Side-chain substitutions in a nanobody against a polymerase beta nucleotidyltransferase domain-containing protein

The target was a polymerase beta nucleotidyltransferase domain-containing protein.

Target sequence: MLFSVEEIKKRVKPVAEKYEIPVVYIFGSYARNEATNESDIDFLVETKGMPESNYWVLYGEFFEELKEAMDHDIDLVEMEALTEQHLTNYQKQFLEKMMEERIKVFEK

Starting nanobody, numbered sequentially along the chain: QVQLQESGGGLVQPGGSLRLSCAASGFDLRSYSMSWVRQAPGEGREWVSTIYRLLDFIYYADSVEGRFTIARDNVKNTLYLLMDSLKSDDTAVYYCARPPRRRSHDGWFYWGQGTQVTVSS

Predicted complex (target, then binder):
């Protein structure tokens, strides 16, 4: 099933609040309005400001509850992972496009 | 069935290097983000590094950045951790990990058996 941005916001909000996630975006095919029924929902999170960033919470409990709330396959990446290391030219080009296309779906 | 098998640990002097391997079976490494974590005696598990499904973006814990390199070989279905400039604080059992696919009864992460790294003078 394809989700509108408004439906994504609705489903994300209670999960992001529970885990105190500062900001959530979508990117990729859902942000470009090019998604199909086979598309994953690509989420980008900012973790700065969490009360102790915890890899286990983010990729364990939060990931699973978000996947469950969307009832759909998702991918999840931290903003910090994309911006705090050496990137290939291909990765830099992707990051530029992603930054332009992303849609904020939750902010604390 | 999903299995992860770590190898390549050993005893090394400070300043030395090691390469850890994690052979994956039952799934395709390309389809998942993968992590290295470590556990020192009497300590909780500490995240070390992740290579993301998304275009192989890589993220390191501050304690290892600049000294460790995560990589994967999708042909061999094997994850690597190249460790340079090793310190005594790096002594731990190292595990590769895949995030859980489902919330329920699989527990938290898929883990291997671990491989011991000991850095001593």
């Amino acid at each position: 099933m394809l989700f509108s941005v408004e439906e994504i916001k609705k489903r994300v909000k209670p999960v992001a609040e529970k885990y105190e996630i500062p900001v959530v975006y979508i990117f990729g095919s859902y942000a470009r309005n090019e998604a199909t029924n086979e598309s994953d929902i690509d989420f980008l999170v900012e973790t700065k400001g969490m009360p102790e960033s915890n890899y286990w919470v983010l990729y364990g409990e939060f990931f699973e509850e978000l996947k469950e709330a969307m009832d759909h396959d998702i991918d999840l990446v931290e903003m910090e992972a994309l911006t705090e290391q050496h990137l290939t030219n291909y990765q830099k080009q992707f990051l530029e496009k992603m930054m332009e296309e992303r849609i904020k779906v939750f902010e604390k | 069935q999903v299995q992860l098998q770590e190898s390549g640990g050993g005893l090394v002097q400070p300043g030395g290097s090691l390469r850890l391997s994690c052979a994956a079976s039952g799934f395709d490494l390309r389809s998942y983000s993968m992590s290295w974590v470590r556990q020192a005696p009497g300590e909780g598990r500490e995240w070390v590094s992740t290579i993301y499904r998304l275009l192989d973006f890589i993220y390191y814990a501050d304690s290892v950045e600049g000294r460790f390199t995560i990589a994967r070989d999708n042909v061999k279905n094997t994850l690597y951790l190249l460790m340079d400039s090793l310190k005594s604080d790096d002594t731990a059992v190292y595990y590769c990990a895949r995030p859980p696919r489902r919330r329920s009864h699989d527990g938290w992460f898929y883990w291997g058996q671990g491989t011991q790294v000991t850095v001593s003078s």

All structures and outcomes described here were predicted by computer, and none was tested in the laboratory.

Round 1. The starting nanobody, which served as the first reference, received I58T/P99M. I58 in CDR2 made a backbone hydrogen bond to target Q85, and P99 in CDR3 only grazed target Y55. The pair was expected to enhance affinity and became the reference. M99 packed against target Y55 and Y59, while T58 kept only faint contacts and binder D56 lost its backbone hydrogen bond to target Q91. Flexible, nonpolar methionine plausibly suited the two aromatic rings, although this round did not separate the substitutions.

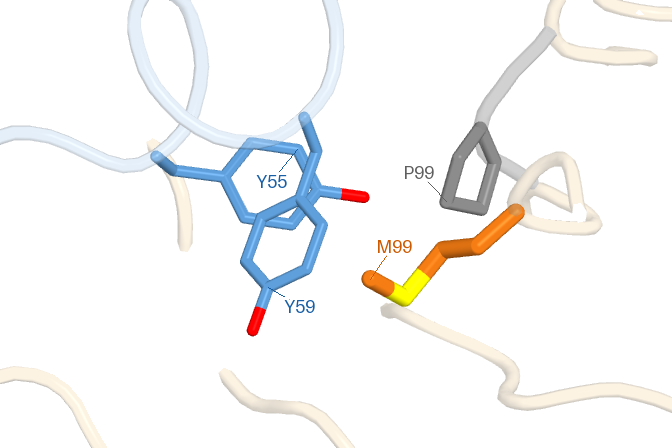
P99M beside target Y55 and Y59, with the old side chain in gray, the new one in orange and target residues in blue. Dashes in these pictures mark polar contacts in a single prediction; the description keeps to bonds found in a majority of the models.

Round 2. L54I/M99A altered the CDR2 leucine that lay against target F27 and F94, along with the methionine on target Y55 and Y59. The combination was predicted to be strongly deleterious and was discarded. I54 still reached both phenylalanines, but A99 had no stable partner. Lost packing at position 99 was the likelier cause, and hydrogen bonds gained elsewhere apparently did not compensate.

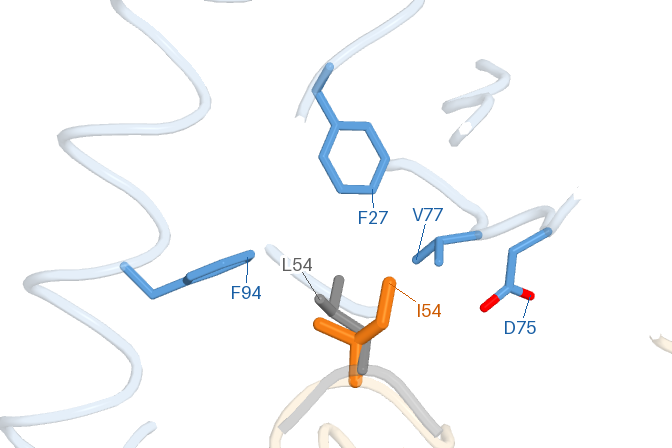
L54I with target F27, D75, V77 and F94.

Round 3. In the reference, F57 of CDR2 nestled among target L82, L87, Q91 and F94, while R103 of CDR3 formed a salt bridge with target D71 and touched K67, H72 and D73. F57N/R103E was predicted to be very harmful and was rejected. No reliable binding geometry emerged. Either a small polar residue in a largely hydrophobic site or a carboxylate near two aspartates could have been responsible.

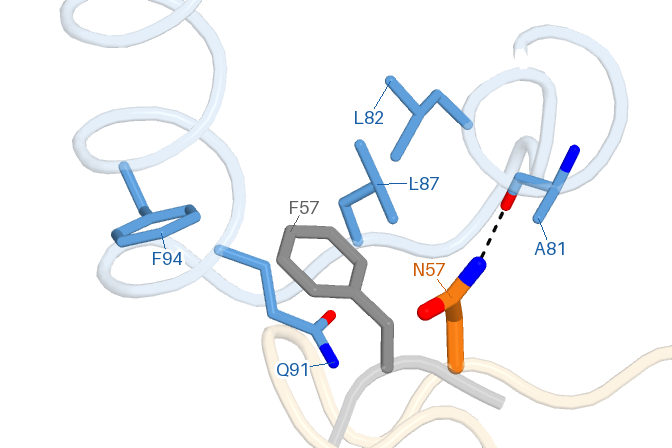
F57N with target L82, L87, Q91 and F94.

Round 4. Y59S replaced the binder's CDR2 tyrosine, which rested on target E78, E80 and A81. The substitution was expected to reduce affinity, so the reference stood. Of those three partners, serine retained only A81. It was probably too short to cover the surface spanned by the ring, even though nearby binder residues gained some packing.

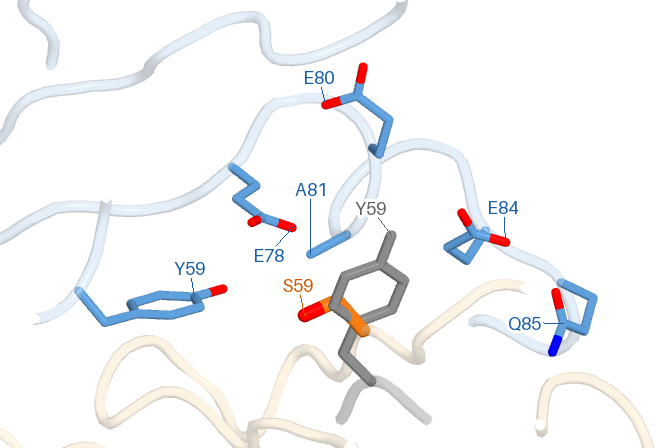
Binder Y59S with target E78, E80 and A81.

Round 5. R103Q removed the charge from the arginine that paired with target D71 and contacted K67, H72 and D73. The change was predicted to be neutral and was not adopted. Glutamine merely brushed the target, while binder D56 regained its backbone hydrogen bond to target Q91. The salt bridge thus seemed dispensable, as ion pairs exposed to water often are.

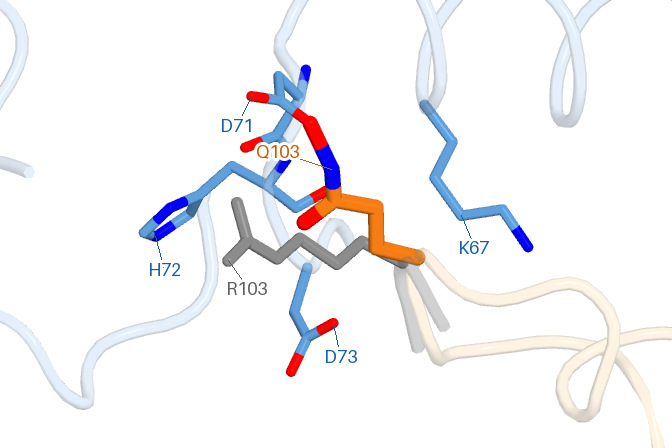
R103Q with target K67, D71, H72 and D73.

Round 6. Y52N/G107T combined changes in CDR2 and CDR3. Y52 hydrogen-bonded to target Y59 and lay against V77 and A81, whereas G107 had no lasting contact. A large reduction in affinity was expected, and neither substitution was kept. The nanobody could not be placed on the target with confidence. Asparagine may have lacked the reach and surface of tyrosine, though threonine could also have strained the loop at a former glycine.

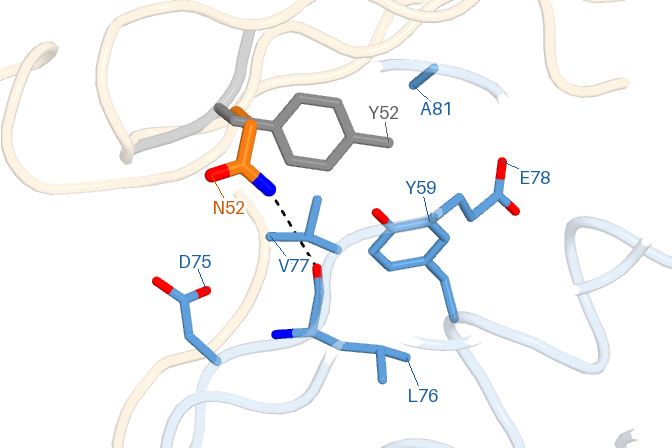
Y52N with target Y59, V77, E78 and A81.

Round 7. M99G removed the side chain that leaned on target Y55 and Y59. This single substitution was predicted to be severely deleterious, and methionine stayed. The modelled complex was too uncertain to assign contacts. Together with round 2, the result suggested that position 99 needed enough nonpolar bulk to reach the tyrosines; glycine may also have loosened CDR3.

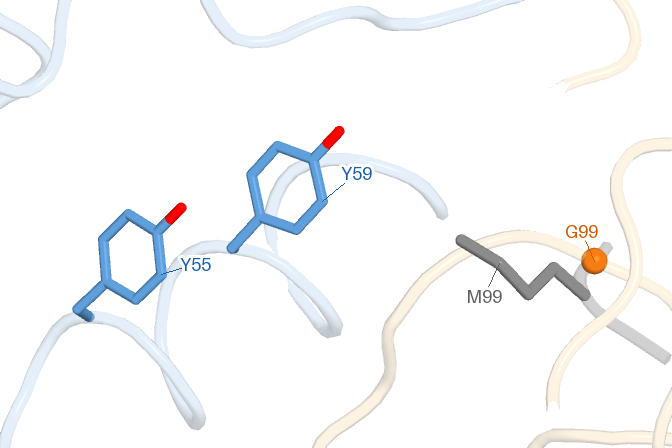
M99G with target Y55 and Y59.

Round 8. G107D put a carboxylate at a CDR3 position with no persistent target partner. Predicted affinity was essentially unchanged, and the reference was retained. D107 lightly touched target E64 and K67, whose opposite charges may have offset each other, and binder R101 gained a main-chain hydrogen bond with target I74. Glycine appeared unnecessary here, which cast more suspicion on Y52N in round 6.

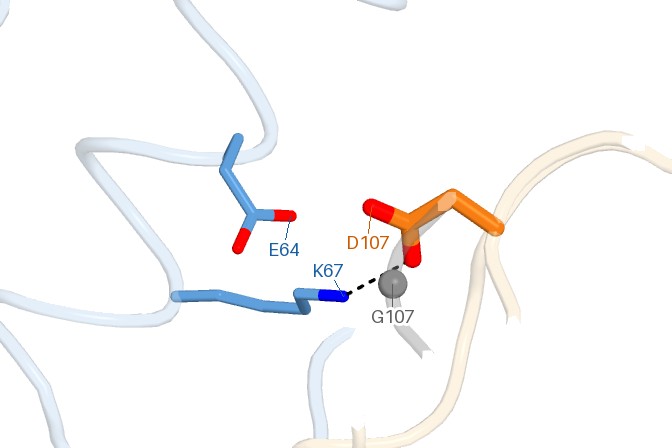
G107D with target E64 and K67.

Round 9. Two CDR3 residues changed in R102S/F109I. R102 made a salt bridge with target D73 and a backbone hydrogen bond to K67, and F109 rested against target Y55. The pair was predicted to be harmful and was set aside. S102 packed against target D73 and I74 without either polar interaction, and I109 lost steady contact. Either loss could have contributed.

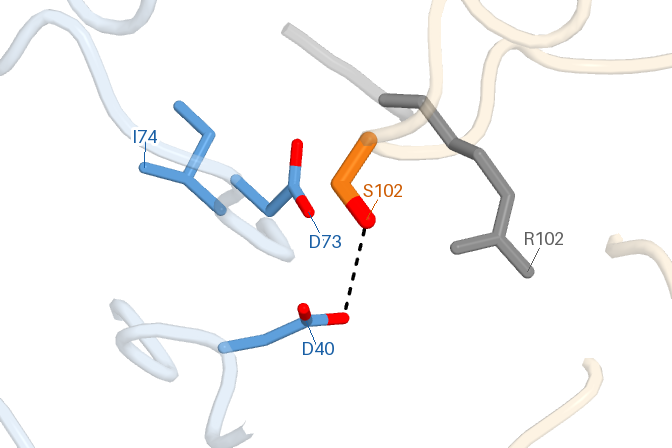
R102S with target D40, D73 and I74.

Round 10. Y52W/R101H replaced the tyrosine that hydrogen-bonded to target Y59 and the CDR3 arginine that paired with target D40. Affinity was expected to fall sharply, so both original residues remained. W52 packed against target Y59 and V77 without the hydrogen bond, and H101 made only glancing contacts. Loss of the hydroxyl, the salt bridge or both offered a likely explanation, since histidine is shorter than arginine and mostly uncharged.

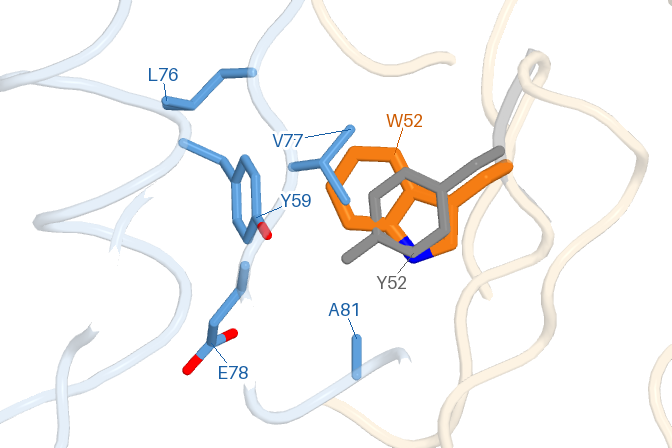
Y52W with target Y59, V77, E78 and A81.

Round 11. L54M exchanged the leucine on target F27 and F94 for an unbranched side chain. It was predicted to be harmless but offered no advantage and was not carried forward. Methionine kept both contacts and also reached target V77 and L82. The extra packing may have been balanced by the cost of ordering a more flexible chain.

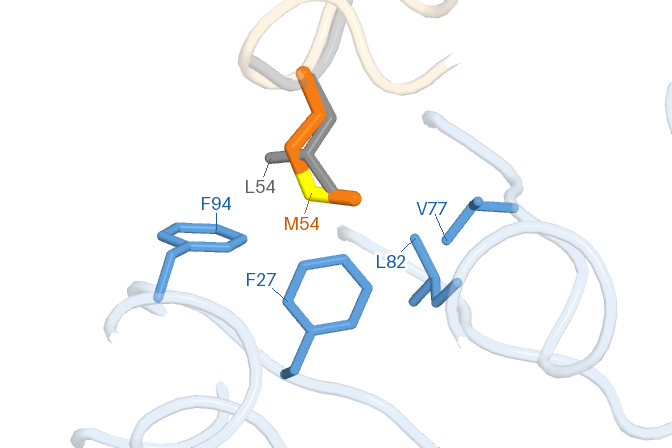
L54M with target F27, V77, L82 and F94.

Round 12. R102H changed the arginine that paired with target D73 and bonded through its backbone to K67. The predicted effect was neutral, leaving the reference in place. Histidine preserved the backbone bond and formed a hydrogen bond to target D73. A polar contact therefore seemed able to stand in for the salt bridge, something serine had not supplied in round 9.

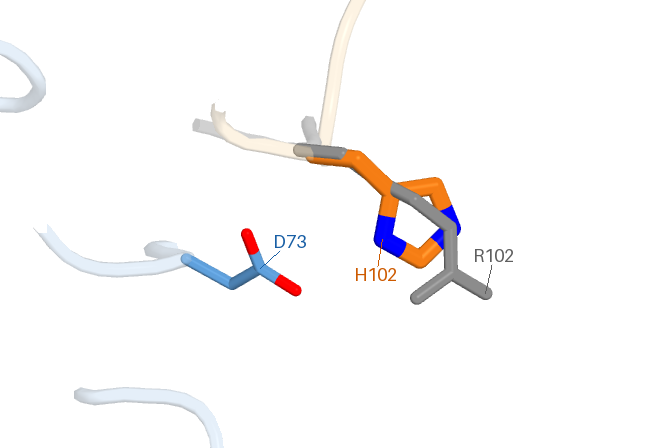
R102H with target D73.

Round 13. Y59W enlarged the binder ring that covered target E78, E80 and A81. The substitution was predicted to be deleterious and was dropped. Tryptophan stayed on target E80 and A81 but, like serine, lost E78. The site seemed to favor the particular shape of tyrosine over aromatic bulk alone.

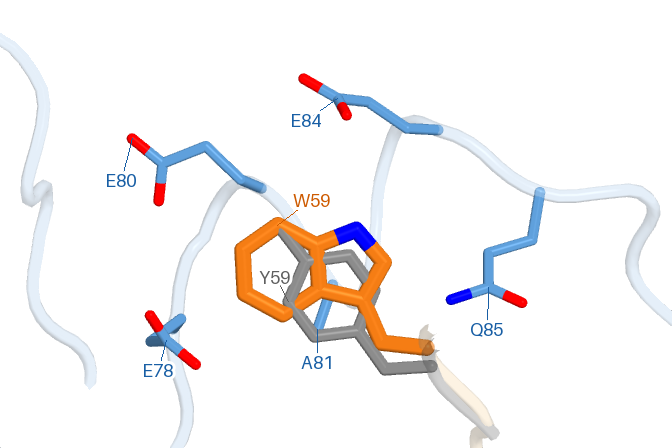
Binder Y59W with target E78, E80 and A81.

Round 14. F109S put a small polar residue in place of the ring adjoining target Y55. No appreciable change in affinity was expected, and the reference kept phenylalanine. S109 made no stable contact, but neighboring binder W108 now packed against target Y55 and hydrogen-bonded to the backbone of target Y59. This compensation, not seen with isoleucine in round 9, may explain the tolerance.

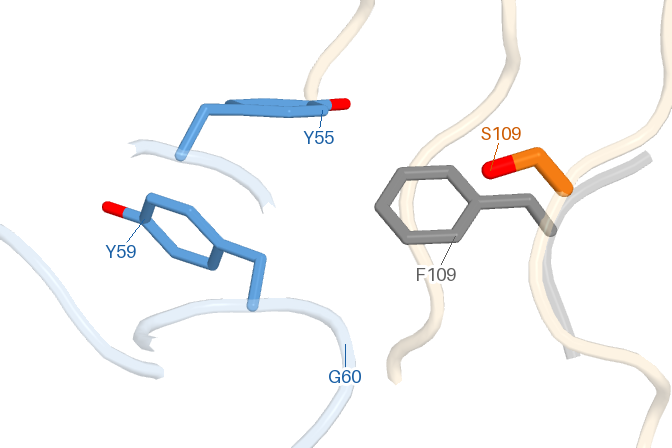
F109S with target Y55, Y59 and G60.

Round 15. L55A shortened a CDR2 residue that touched target Y90 and F94 and made a backbone hydrogen bond to Q91. The substitution was predicted to be beneficial, and this design became the reference. Alanine preserved all those contacts. Binder R53 gained a salt bridge with target D42, while binder D56 and R101 gained backbone hydrogen bonds to target Q91 and I74, respectively. The smaller side chain may have let the loops settle more closely.

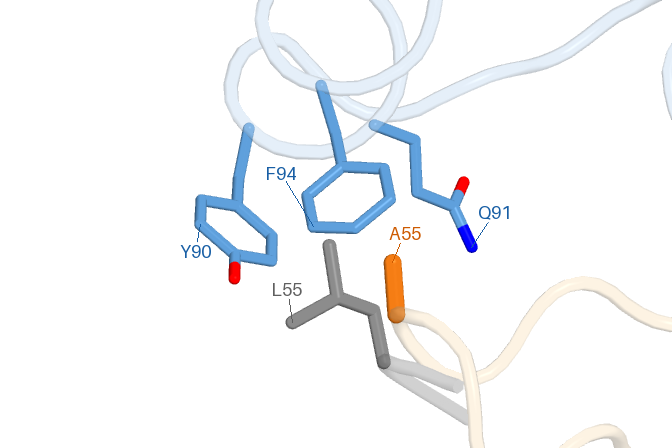
L55A with target Y90, Q91 and F94.

Round 16. Y59R/R103N altered the binder tyrosine on target E78, E80 and A81 and the arginine paired with target D71. The variant was expected to reduce affinity greatly and was abandoned. R59 kept the tyrosine's partners, without forming a salt bridge, and also reached target Y55, which lost its contacts with binder S35 and M99. N103 hardly met the target. Because glutamine had been tolerated at 103, disruption around target Y55 was the more plausible cause.

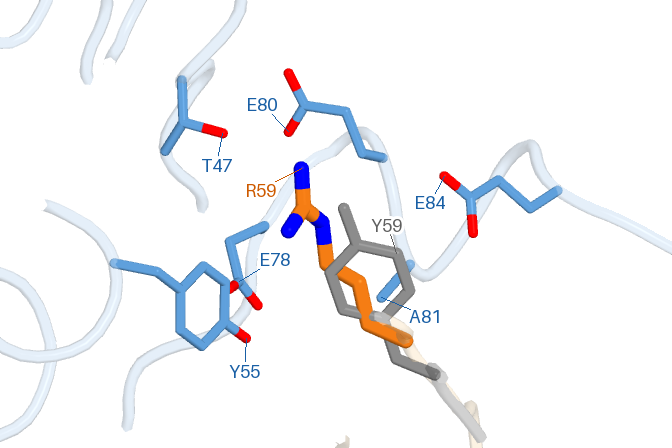
Binder Y59R with target Y55, E78, E80 and A81.

Round 17. S35V/R103H replaced the CDR1 serine that hydrogen-bonded to target Y55 and, again, the arginine beside target D71. The pair was predicted to be harmful, and the reference held. Valine made no steady contact, and packing was lost between binder M99 and target Y55 and between binder R45 and target W56. H103 hydrogen-bonded to target D71, but binder R102 lost its salt bridge. Removal of the serine hydroxyl was a likely contributor, though it was not tested alone.

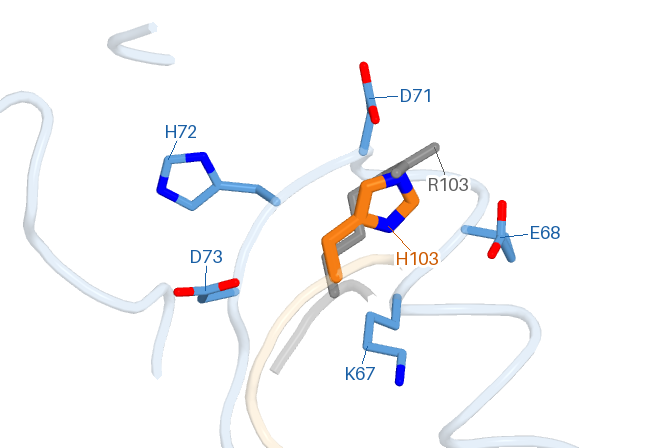
R103H with target E68, D71, H72 and D73.

Round 18. T58I restored the starting residue where threonine only skimmed target A81 and E84. The reversion was expected to reduce affinity, so threonine was kept. Isoleucine scarcely touched target A81, and binder R103 no longer packed against target K67. The comparison supported a contribution from T58, but the sparse local contacts did not explain it.

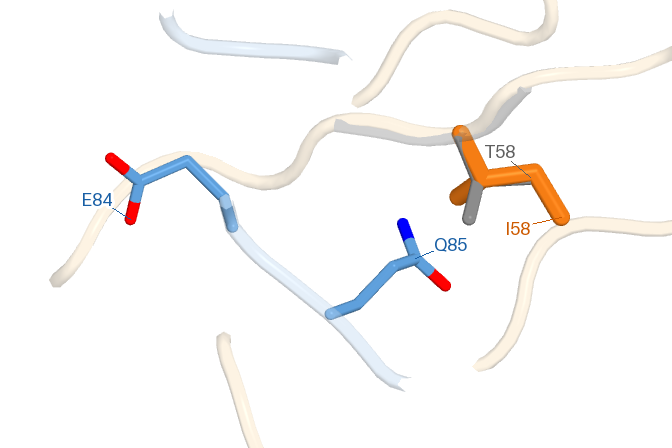
T58I with target E84 and Q85.

The best design was the reference established in round 15, carrying L55A/I58T/P99M. Its interface was modelled with confidence, and its predicted affinity was far better than that of the starting nanobody.

Final sequence: QVQLQESGGGLVQPGGSLRLSCAASGFDLRSYSMSWVRQAPGEGREWVSTIYRLADFTYYADSVEGRFTIARDNVKNTLYLLMDSLKSDDTAVYYCARMPRRRSHDGWFYWGQGTQVTVSS

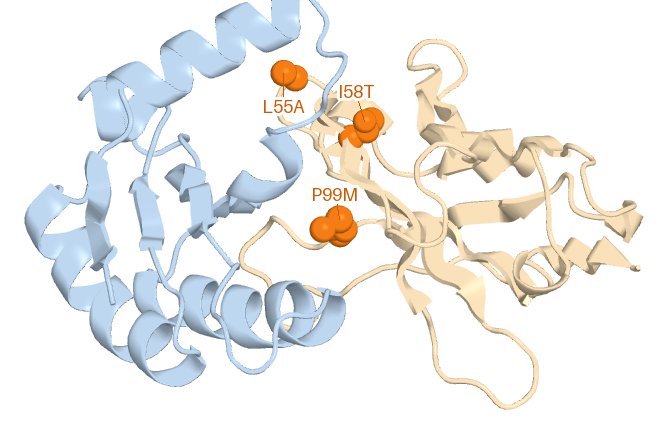
The final complex, with the target in pale blue, the binder in pale orange and the side chains that differ from the start as orange spheres.

Overall, the predictions favored a binder that covered the target's aromatic patch at Y55, W56 and Y59. Methionine at binder position 99 and the small hydroxyl-bearing S35 served this patch, supported by framework residues V37, R45, W47 and W111. In CDR2 they favored tyrosines at 52 and 59, phenylalanine at 57 and leucine or methionine at 54, with the smaller alanine at 55 and threonine at 58. Binder R53 and R101 supplied positive charge to the acidic group of target D40, D42 and D75, although neither was tested alone.

Binder positions 102, 103, 107 and 109 were more forgiving, each accepting a single substitution without predicted cost. The predictions argued against truncating binder M99 or making binder Y59 smaller or larger. Less directly, because the evidence came from paired substitutions, they also argued against removing the hydroxyls of binder S35 and Y52, the ring of F57 or the charge of R101.